# Mutations in a minibinder against a DUF6922 domain-containing protein

The starting design is a 92-residue minibinder that lays its first helix across a largely helical surface of its target, a DUF6922 domain-containing protein. Its third helix and the following loop also reach the target.

Starting design: HPETEAERNRRIAFRLIRRWMKGAYENYLAENPDEVRAAKGLSDAEKRAVAEAALRAGMEKASGRRDAVSDDQFEELIDLLHEVLKEAVAAA

Target: MKANITVNDFSKHLFWDVDLDRFDLQKHKVQLIHKVLEYGKIEDWNLIKACYGMETIKEVCLNLRSLDPVALSFVATLFKIDKKEFRYYRHKQSVQNYWNS

Predicted starting complex, target first:
């Protein structure tokens, strides 16, 4: 999307479980955004903002199947979104309602 | 009065923001030893002001949104970065 940002610009620890030769920033943007929010440094956050833009990050976050509660609170605060709008939250509530019914 | 959902989200999110700001400032100072050396001659209040300026720049770049933290949280971040600077000066 923007500039000459490559996989090698990100913190190496994010990619412990992937083959860097096959990791494509466009194809794997959802996975990378998720990794940065879960385990990244602020520099990684600034990189995904430059690479994808805030609107893309927001859309990806809303549709994540899981997200660390601290990271969820951060994105909810940043984008001024009710936690109930996140896919992860809706899925968790559906499971809880089933057990409580 | 009871904490709103937005206030709770800010409180929880602050754990990430705090970690990010601390780590970013530690890295910045490690990469800029001339700035650490210059800070040795500053008073405690002047060091705190330097840390505050760094915090404002870092938050503007990272989020573009000052309201992601409360006023009390912002002051806590200044104190945190102030301590980071003092530690770096002492080690230099």
């Amino acid at each position: 999307m923007k500039a000459n940002i490559t996989v090698n610009d990100f913190s190496k620890h994010l990619f412990w479980d992937v083959d860097l030769d096959r990791f494509d920033l466009q194809k794997h943007k959802v996975q990378l955004i998720h990794k940065v929010l879960e385990y990244g440094k602020i520099e990684d956050w600034n990189l995904i903002k430059a690479c994808y833009g805030m609107e893309t990050i927001k859309e990806v976050c809303l549709n994540l199947r899981s997200l660390d509660p601290v990271a969820l609170s951060f994105v909810a605060t940043l984008f001024k979104i009710d936690k109930k709008e996140f896919r992860y939250y809706r899925h968790k509530q559906s499971v809880q309602n089933y057990w409580n019914s | 009065h009871p904490e709103t959902e937005a206030e709770r989200n800010r409180r929880i999110a602050f754990r990430l923001i705090r970690r990010w700001m601390k780590g970013a400032y530690e890295n910045y100072l490690a990469e800029n030893p001339d700035e650490v050396r210059a800070a040795k001659g500053l008073s405690d209040a002047e060091k705190r002001a330097v840390a505050e300026a760094a915090l404002r720049a870092g938050m503007e770049k990272a989020s573009g949104r000052r309201d992601a933290v409360s006023d009390d949280q912002f002051e806590e971040l200044i104190d945190l970065l102030h301590e980071v600077l003092k530690e770096a000066v002492a080690a230099a």

Every gain, loss or lack of change described here, like every structure, is computed rather than measured. All mutations are in the binder, and each mutant is compared with its parent sequence, the best design up to that point.

## p.Ile12Leu and p.Ala62Val

What happens when p.Ile12Leu is paired with p.Ala62Val? Predicted binding is reduced. In the parent, Ile12 in helix 1 rests against target Val70 and Ser73, while Ala62 in helix 3 meets target Ile42 and hydrogen-bonds through its backbone to target Lys49. The mutant cannot be placed reliably, and either mutation could be responsible.

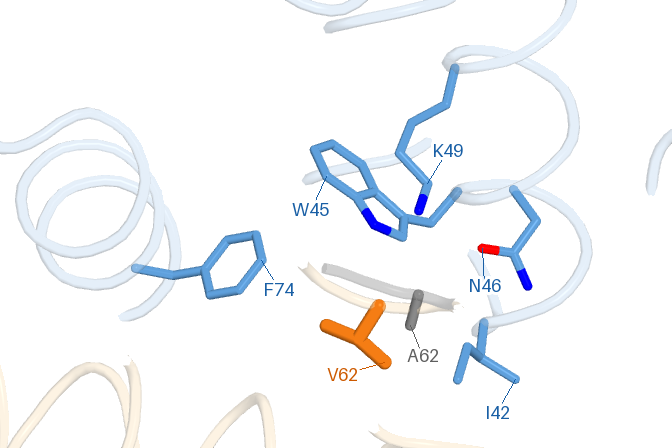
Position 62 in p.Ala62Val, with the old side chain gray, the new one orange, and target residues including Ile42 and Lys49 blue. Dashes in these pictures mark polar contacts in a single prediction; some don't hold up in repeat predictions, and the text doesn't count them.

## p.Trp20Phe

How does p.Trp20Phe fare? It is predicted to destabilize the complex greatly. Trp20 in helix 1 nestles among target Lys41, Ile42, Trp45 and Phe74 and hydrogen-bonds to the backbone of target Gly40. The mutant's position is uncertain, but phenylalanine's smaller ring, with no NH donor, probably cannot reproduce this fit.

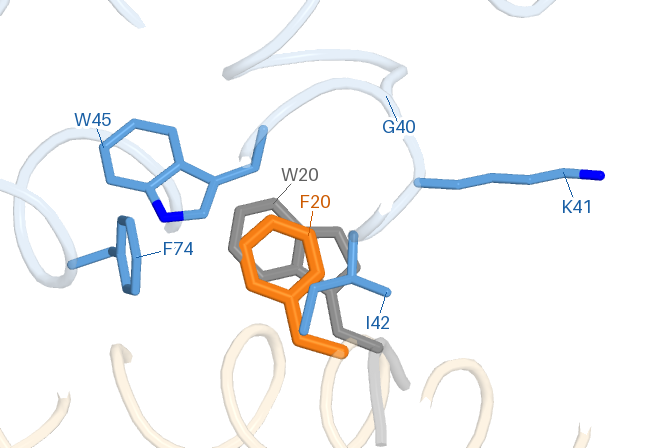
The p.Trp20Phe site with target Gly40, Trp45 and Phe74.

## p.Asn27Ile and p.Lys61Arg

What follows from p.Asn27Ile with p.Lys61Arg? The pair reduces predicted binding. Asn27 in helix 1 only grazes target Glu43, and Lys61 in helix 3 brushes target Asn46 and Lys49. Isoleucine removes a polar group and arginine keeps the positive charge, but with no dependable model of the complex, the cause is unclear.

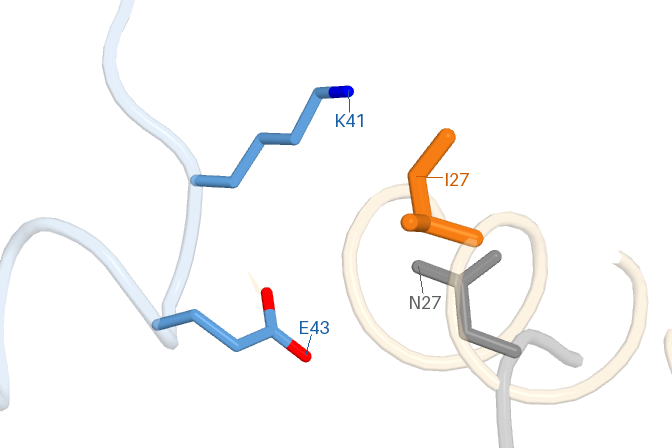
The p.Asn27Ile site with target Lys41 and Glu43.

## p.Trp20Leu and p.Ala24Trp

What do p.Trp20Leu and p.Ala24Trp do together? Predicted binding is sharply reduced, and no clear binding arrangement emerges. Leucine cannot supply Trp20's hydrogen bond to target Gly40. A helical turn away, Ala24 lightly touches target Ile42 and Glu43, where tryptophan might cause crowding.

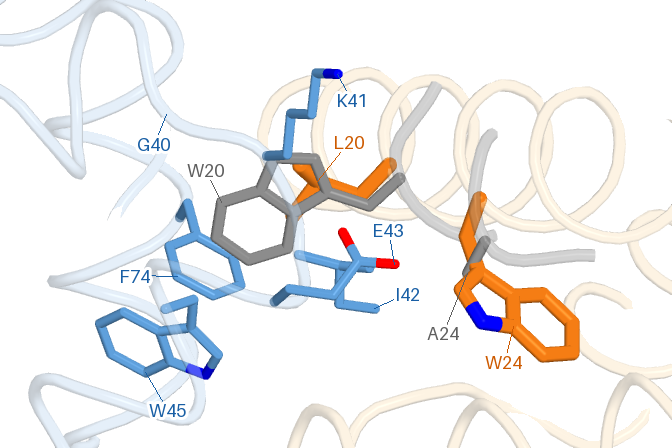
Mutations p.Trp20Leu and p.Ala24Trp with target Gly40, Ile42, Glu43 and Trp45.

## p.Arg8Gln

Does p.Arg8Gln make a difference? Predicted binding is essentially unchanged, and the parent is kept. Arg8 in helix 1 lies near the similarly charged target Lys83, whereas glutamine makes no lasting target contact. Any repulsion here appears to cost little.

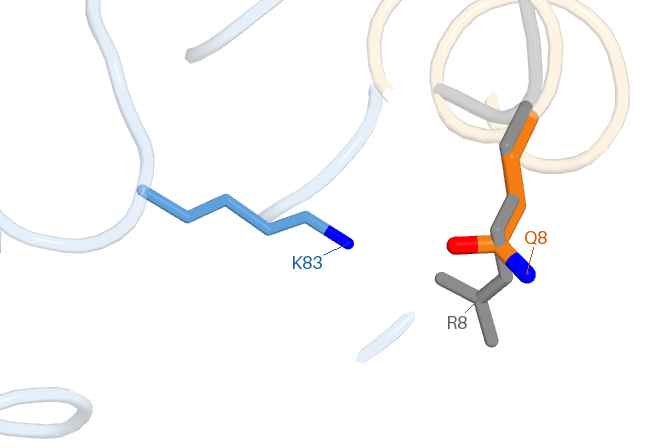
The p.Arg8Gln site with target Lys83.

## p.Ile17Arg and p.Ala62Leu

How does the complex respond to p.Ile17Arg and p.Ala62Leu? They are predicted to destabilize it severely. Ile17 in helix 1 leans on target Phe74, and binder Ala62 on target Ile42. Arginine may bury a charge in a nonpolar patch, and leucine may fit poorly, but the mutant has no trustworthy placement to check either idea.

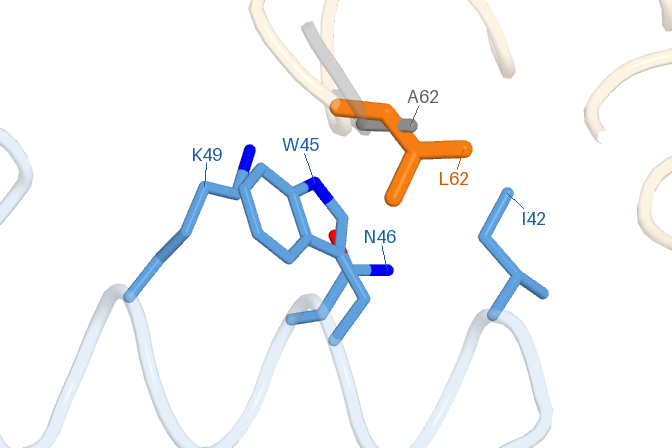
Mutation p.Ala62Leu, overlaid on the parent's pose, with target Ile42, Trp45 and Lys49.

## p.Asp67Pro

What is the effect of p.Asp67Pro? Predicted binding is greatly reduced. Asp67, in the binder's loop, forms a salt bridge with target Lys80. Proline removes the charge and also restricts the backbone, which may distort the loop, although how this mutant sits is unresolved.

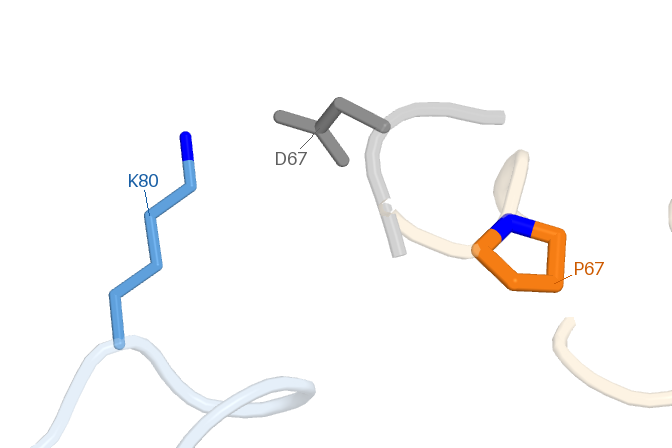
Mutation p.Asp67Pro, overlaid on the parent's pose, with target Lys80.

## p.Ala13Tyr

What comes of p.Ala13Tyr? It is predicted to destabilize the complex strongly. Ala13 in helix 1 tucks its methyl group against target Ser73 and Phe74. The mutant finds no convincing fit, plausibly because there is no room for an aromatic ring.

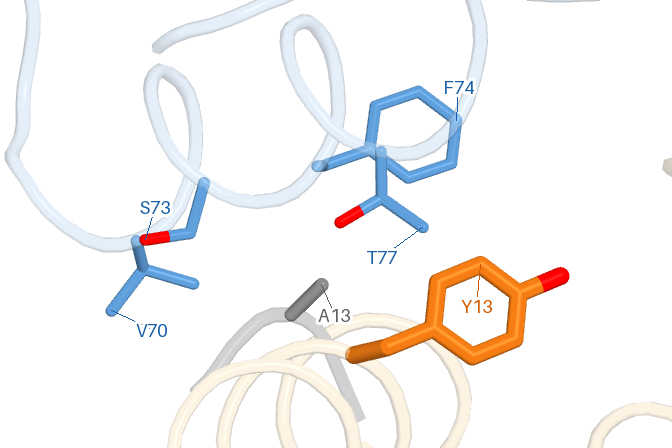
The p.Ala13Tyr site with target Val70, Ser73, Phe74 and Thr77.

## p.Ala62Asp

How does p.Ala62Asp compare? It leaves predicted binding about the same and is not carried forward. Aspartate trades alanine's contact with target Ile42 and backbone hydrogen bond to target Lys49 for a salt bridge with that lysine. Binder Arg65 now lies near target Lys49 instead of Lys80, swapping one like charge for another. These changes may offset each other.

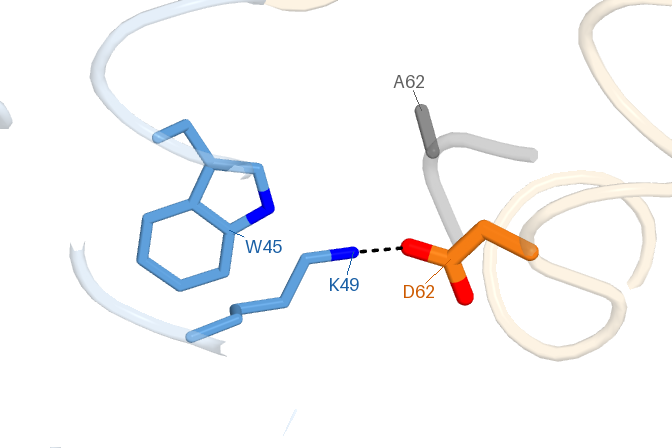
Mutation p.Ala62Asp with target Trp45 and Lys49, the parent overlaid on the mutant's pose.

## p.Arg15Leu

What does p.Arg15Leu do? Predicted binding is markedly reduced. Arg15 in helix 1 lies against target Val70, and the mutant cannot be positioned with confidence. Leucine would ordinarily suit a valine neighbor, so this contact does not explain the loss.

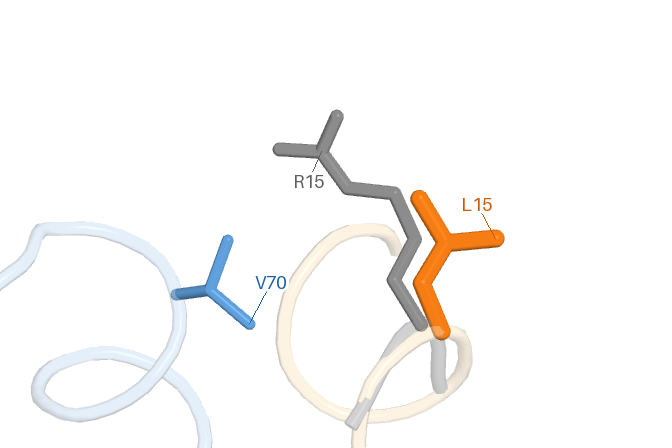
Mutation p.Arg15Leu, overlaid on the parent's pose, with target Val70.

## p.Arg19Gln and p.Trp20Tyr

What about p.Arg19Gln with p.Trp20Tyr? This helix 1 pair is predicted to destabilize the complex greatly, leaving its geometry uncertain. Binder Arg19 only skims target Gly40, whereas Trp20 hydrogen-bonds to it. Tyrosine can donate a hydrogen bond too, but perhaps from an unsuitable position; the glutamine may also contribute.

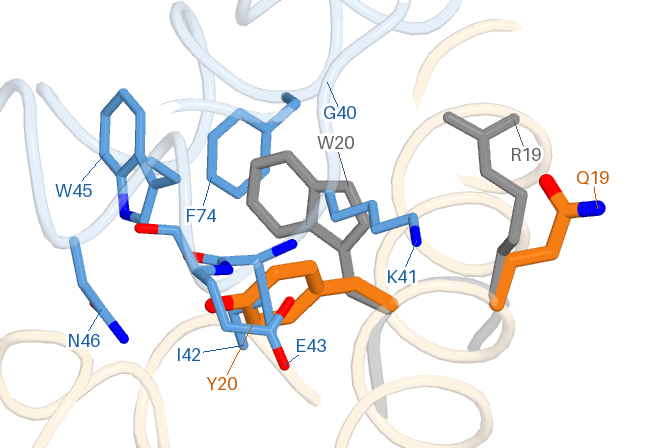
Mutations p.Arg19Gln and p.Trp20Tyr, overlaid on the parent's pose, with target Gly40, Trp45 and Phe74.

## p.Ala24Gly and p.Lys61Glu

What happens with p.Ala24Gly and p.Lys61Glu? Predicted binding is greatly improved, and this mutant becomes the parent sequence. Gly24 keeps alanine's faint contact with target Ile42 and Glu43. Where Lys61 hardly reached target Asn46 and Lys49, Glu61 settles against the former and makes a backbone hydrogen bond to the latter. Binder Leu16 also gains contact with target Ala71. A negative charge probably suits the nearby target lysine better, although neither mutation is tested alone.

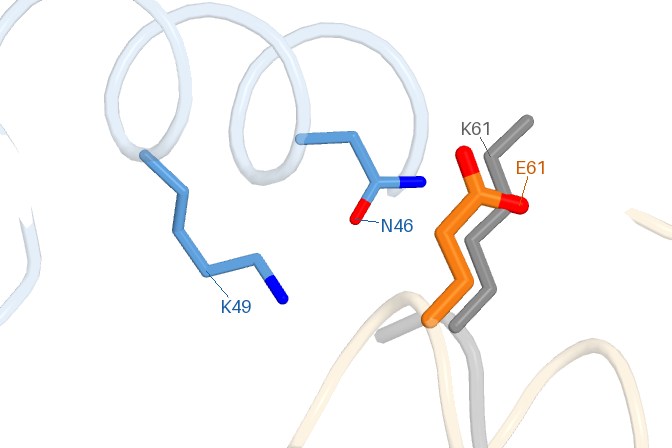
The p.Lys61Glu site with target Asn46 and Lys49.

## p.Gly24Glu and p.Ala62Ser

How do p.Gly24Glu and p.Ala62Ser affect the new parent? They sharply reduce predicted binding. Gly24 lies beside target Ile42 and Glu43, while Ala62 touches target Ile42 and makes backbone hydrogen bonds to target Trp45 and Lys49. Glutamate might repel target Glu43, or serine disturb the end of helix 3, but no reliable structure settles the matter.

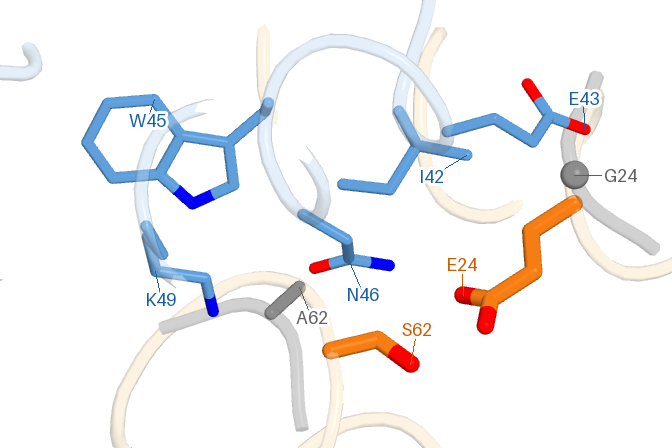
Mutations p.Gly24Glu and p.Ala62Ser with target Ile42, Glu43, Trp45 and Lys49.

## p.Arg65Ile

What results from p.Arg65Ile? It is predicted to stabilize the complex and joins the parent sequence. Arg65, in the binder's loop, hydrogen-bonds to the backbone of target Leu78 and lies against both that residue and the positively charged target Lys80. Isoleucine instead meets target Phe74.

Binder Ser63 gains a hydrogen bond to target Lys49, while binder Ala62 loses its contacts with target Ile42 and Trp45, and binder Asp67 its salt bridge to target Lys80. Nonpolar packing and relief of repulsion plausibly help outweigh these losses.

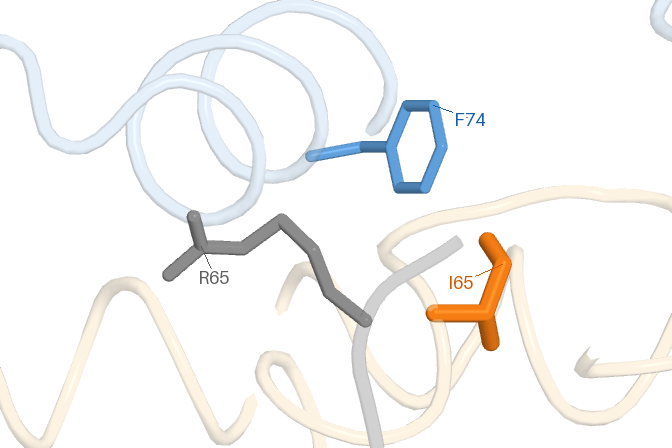
Mutation p.Arg65Ile with target Phe74, the previous parent overlaid on the mutant's pose.

## p.Ile12Val

How does p.Ile12Val fare? Predicted binding is effectively unchanged, so isoleucine stays. Valine keeps the contacts with target Val70 and Ser73, suggesting that isoleucine's extra carbon adds little.

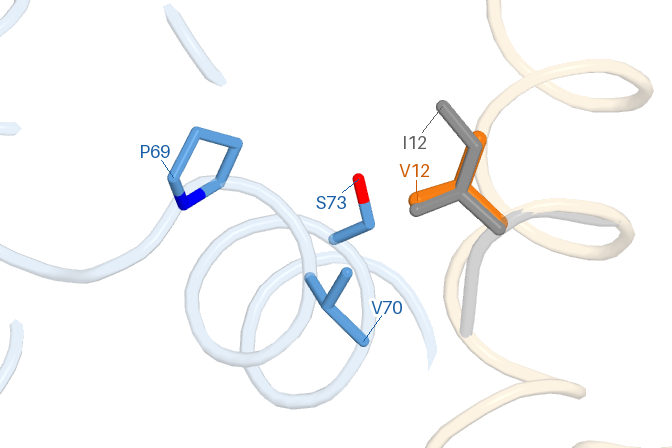
The p.Ile12Val site with target Pro69, Val70 and Ser73.

## p.Arg10Lys and p.Leu16Val

What do p.Arg10Lys and p.Leu16Val do in helix 1? Together they are predicted to destabilize the complex strongly. Either residue at position 10 only brushes target Thr77. Leu16 spans target Ala71 and Phe74, but valine reaches only Phe74. Binder Ala13 also exchanges target Ser73 for Thr77, to which binder Asn9 gains a backbone hydrogen bond. The shorter side chain may let the helix shift, though the lysine's part is unknown.

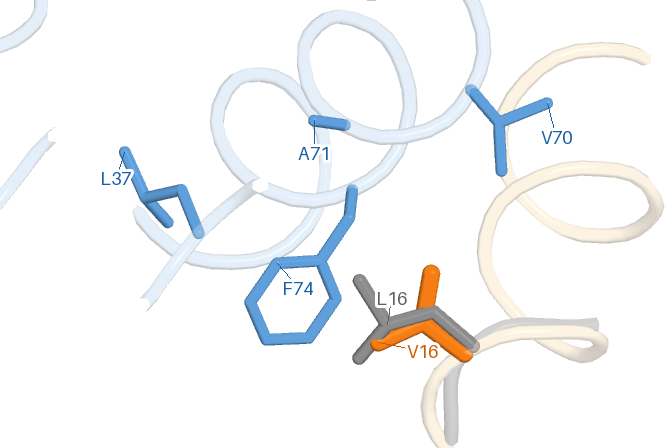
The p.Leu16Val site with target Leu37, Val70, Ala71 and Phe74.

## p.Ile12Met and p.Glu61His

What follows from p.Ile12Met with p.Glu61His? Predicted binding is greatly reduced. Met12 keeps isoleucine's contact with target Val70 but touches target Pro69 instead of Ser73. His61 still meets target Asn46, yet binder positions 61 and 62 both lose their backbone hydrogen bonds to target Lys49. A loosened helix 3 is one possible cause, but the two mutations' effects cannot be separated.

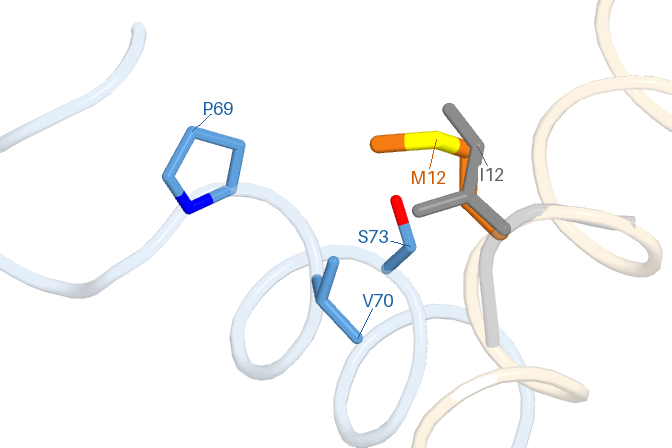
The p.Ile12Met site with target Pro69, Val70 and Ser73.

## The design with p.Ala24Gly, p.Lys61Glu and p.Arg65Ile

The best design overall carries these three mutations. Its predicted binding is greatly improved over the start, and its interface is modelled with confidence.

Final sequence: HPETEAERNRRIAFRLIRRWMKGGYENYLAENPDEVRAAKGLSDAEKRAVAEAALRAGMEEASGIRDAVSDDQFEELIDLLHEVLKEAVAAA

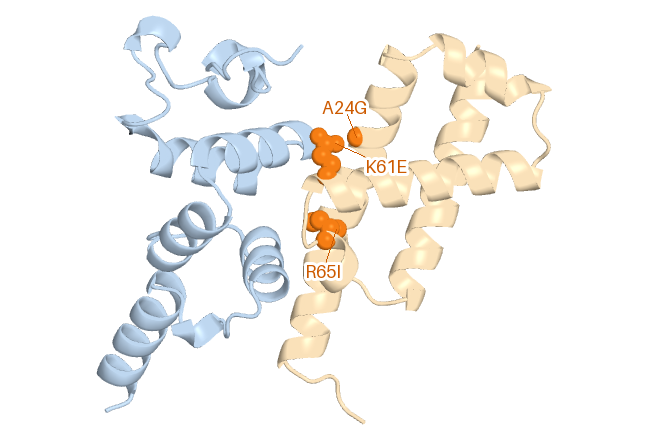
The final complex, with the target pale blue, the binder pale orange and the side chains that differ from the start as orange spheres.

## What this target wants from a binder

The predictions favor a nonpolar cluster around target Phe74, built from binder Ala13, Leu16, Ile17, Trp20 and Ile65. Position 20 does best as tryptophan, which also hydrogen-bonds to target Gly40, and position 13 as a small residue. Beside target Val70, they favor arginine at 15 and isoleucine or valine at 12. They also favor glycine at 24 together with glutamate at 61, with binder residues 61 to 63 hydrogen-bonding to target Lys49.

The models argue against replacing binder Trp20, and against a bulky ring at 13, leucine at 15 or proline at 67. Evidence from paired mutations also cautions against a shorter side chain at 16, a charge at 17 or a large residue at 24.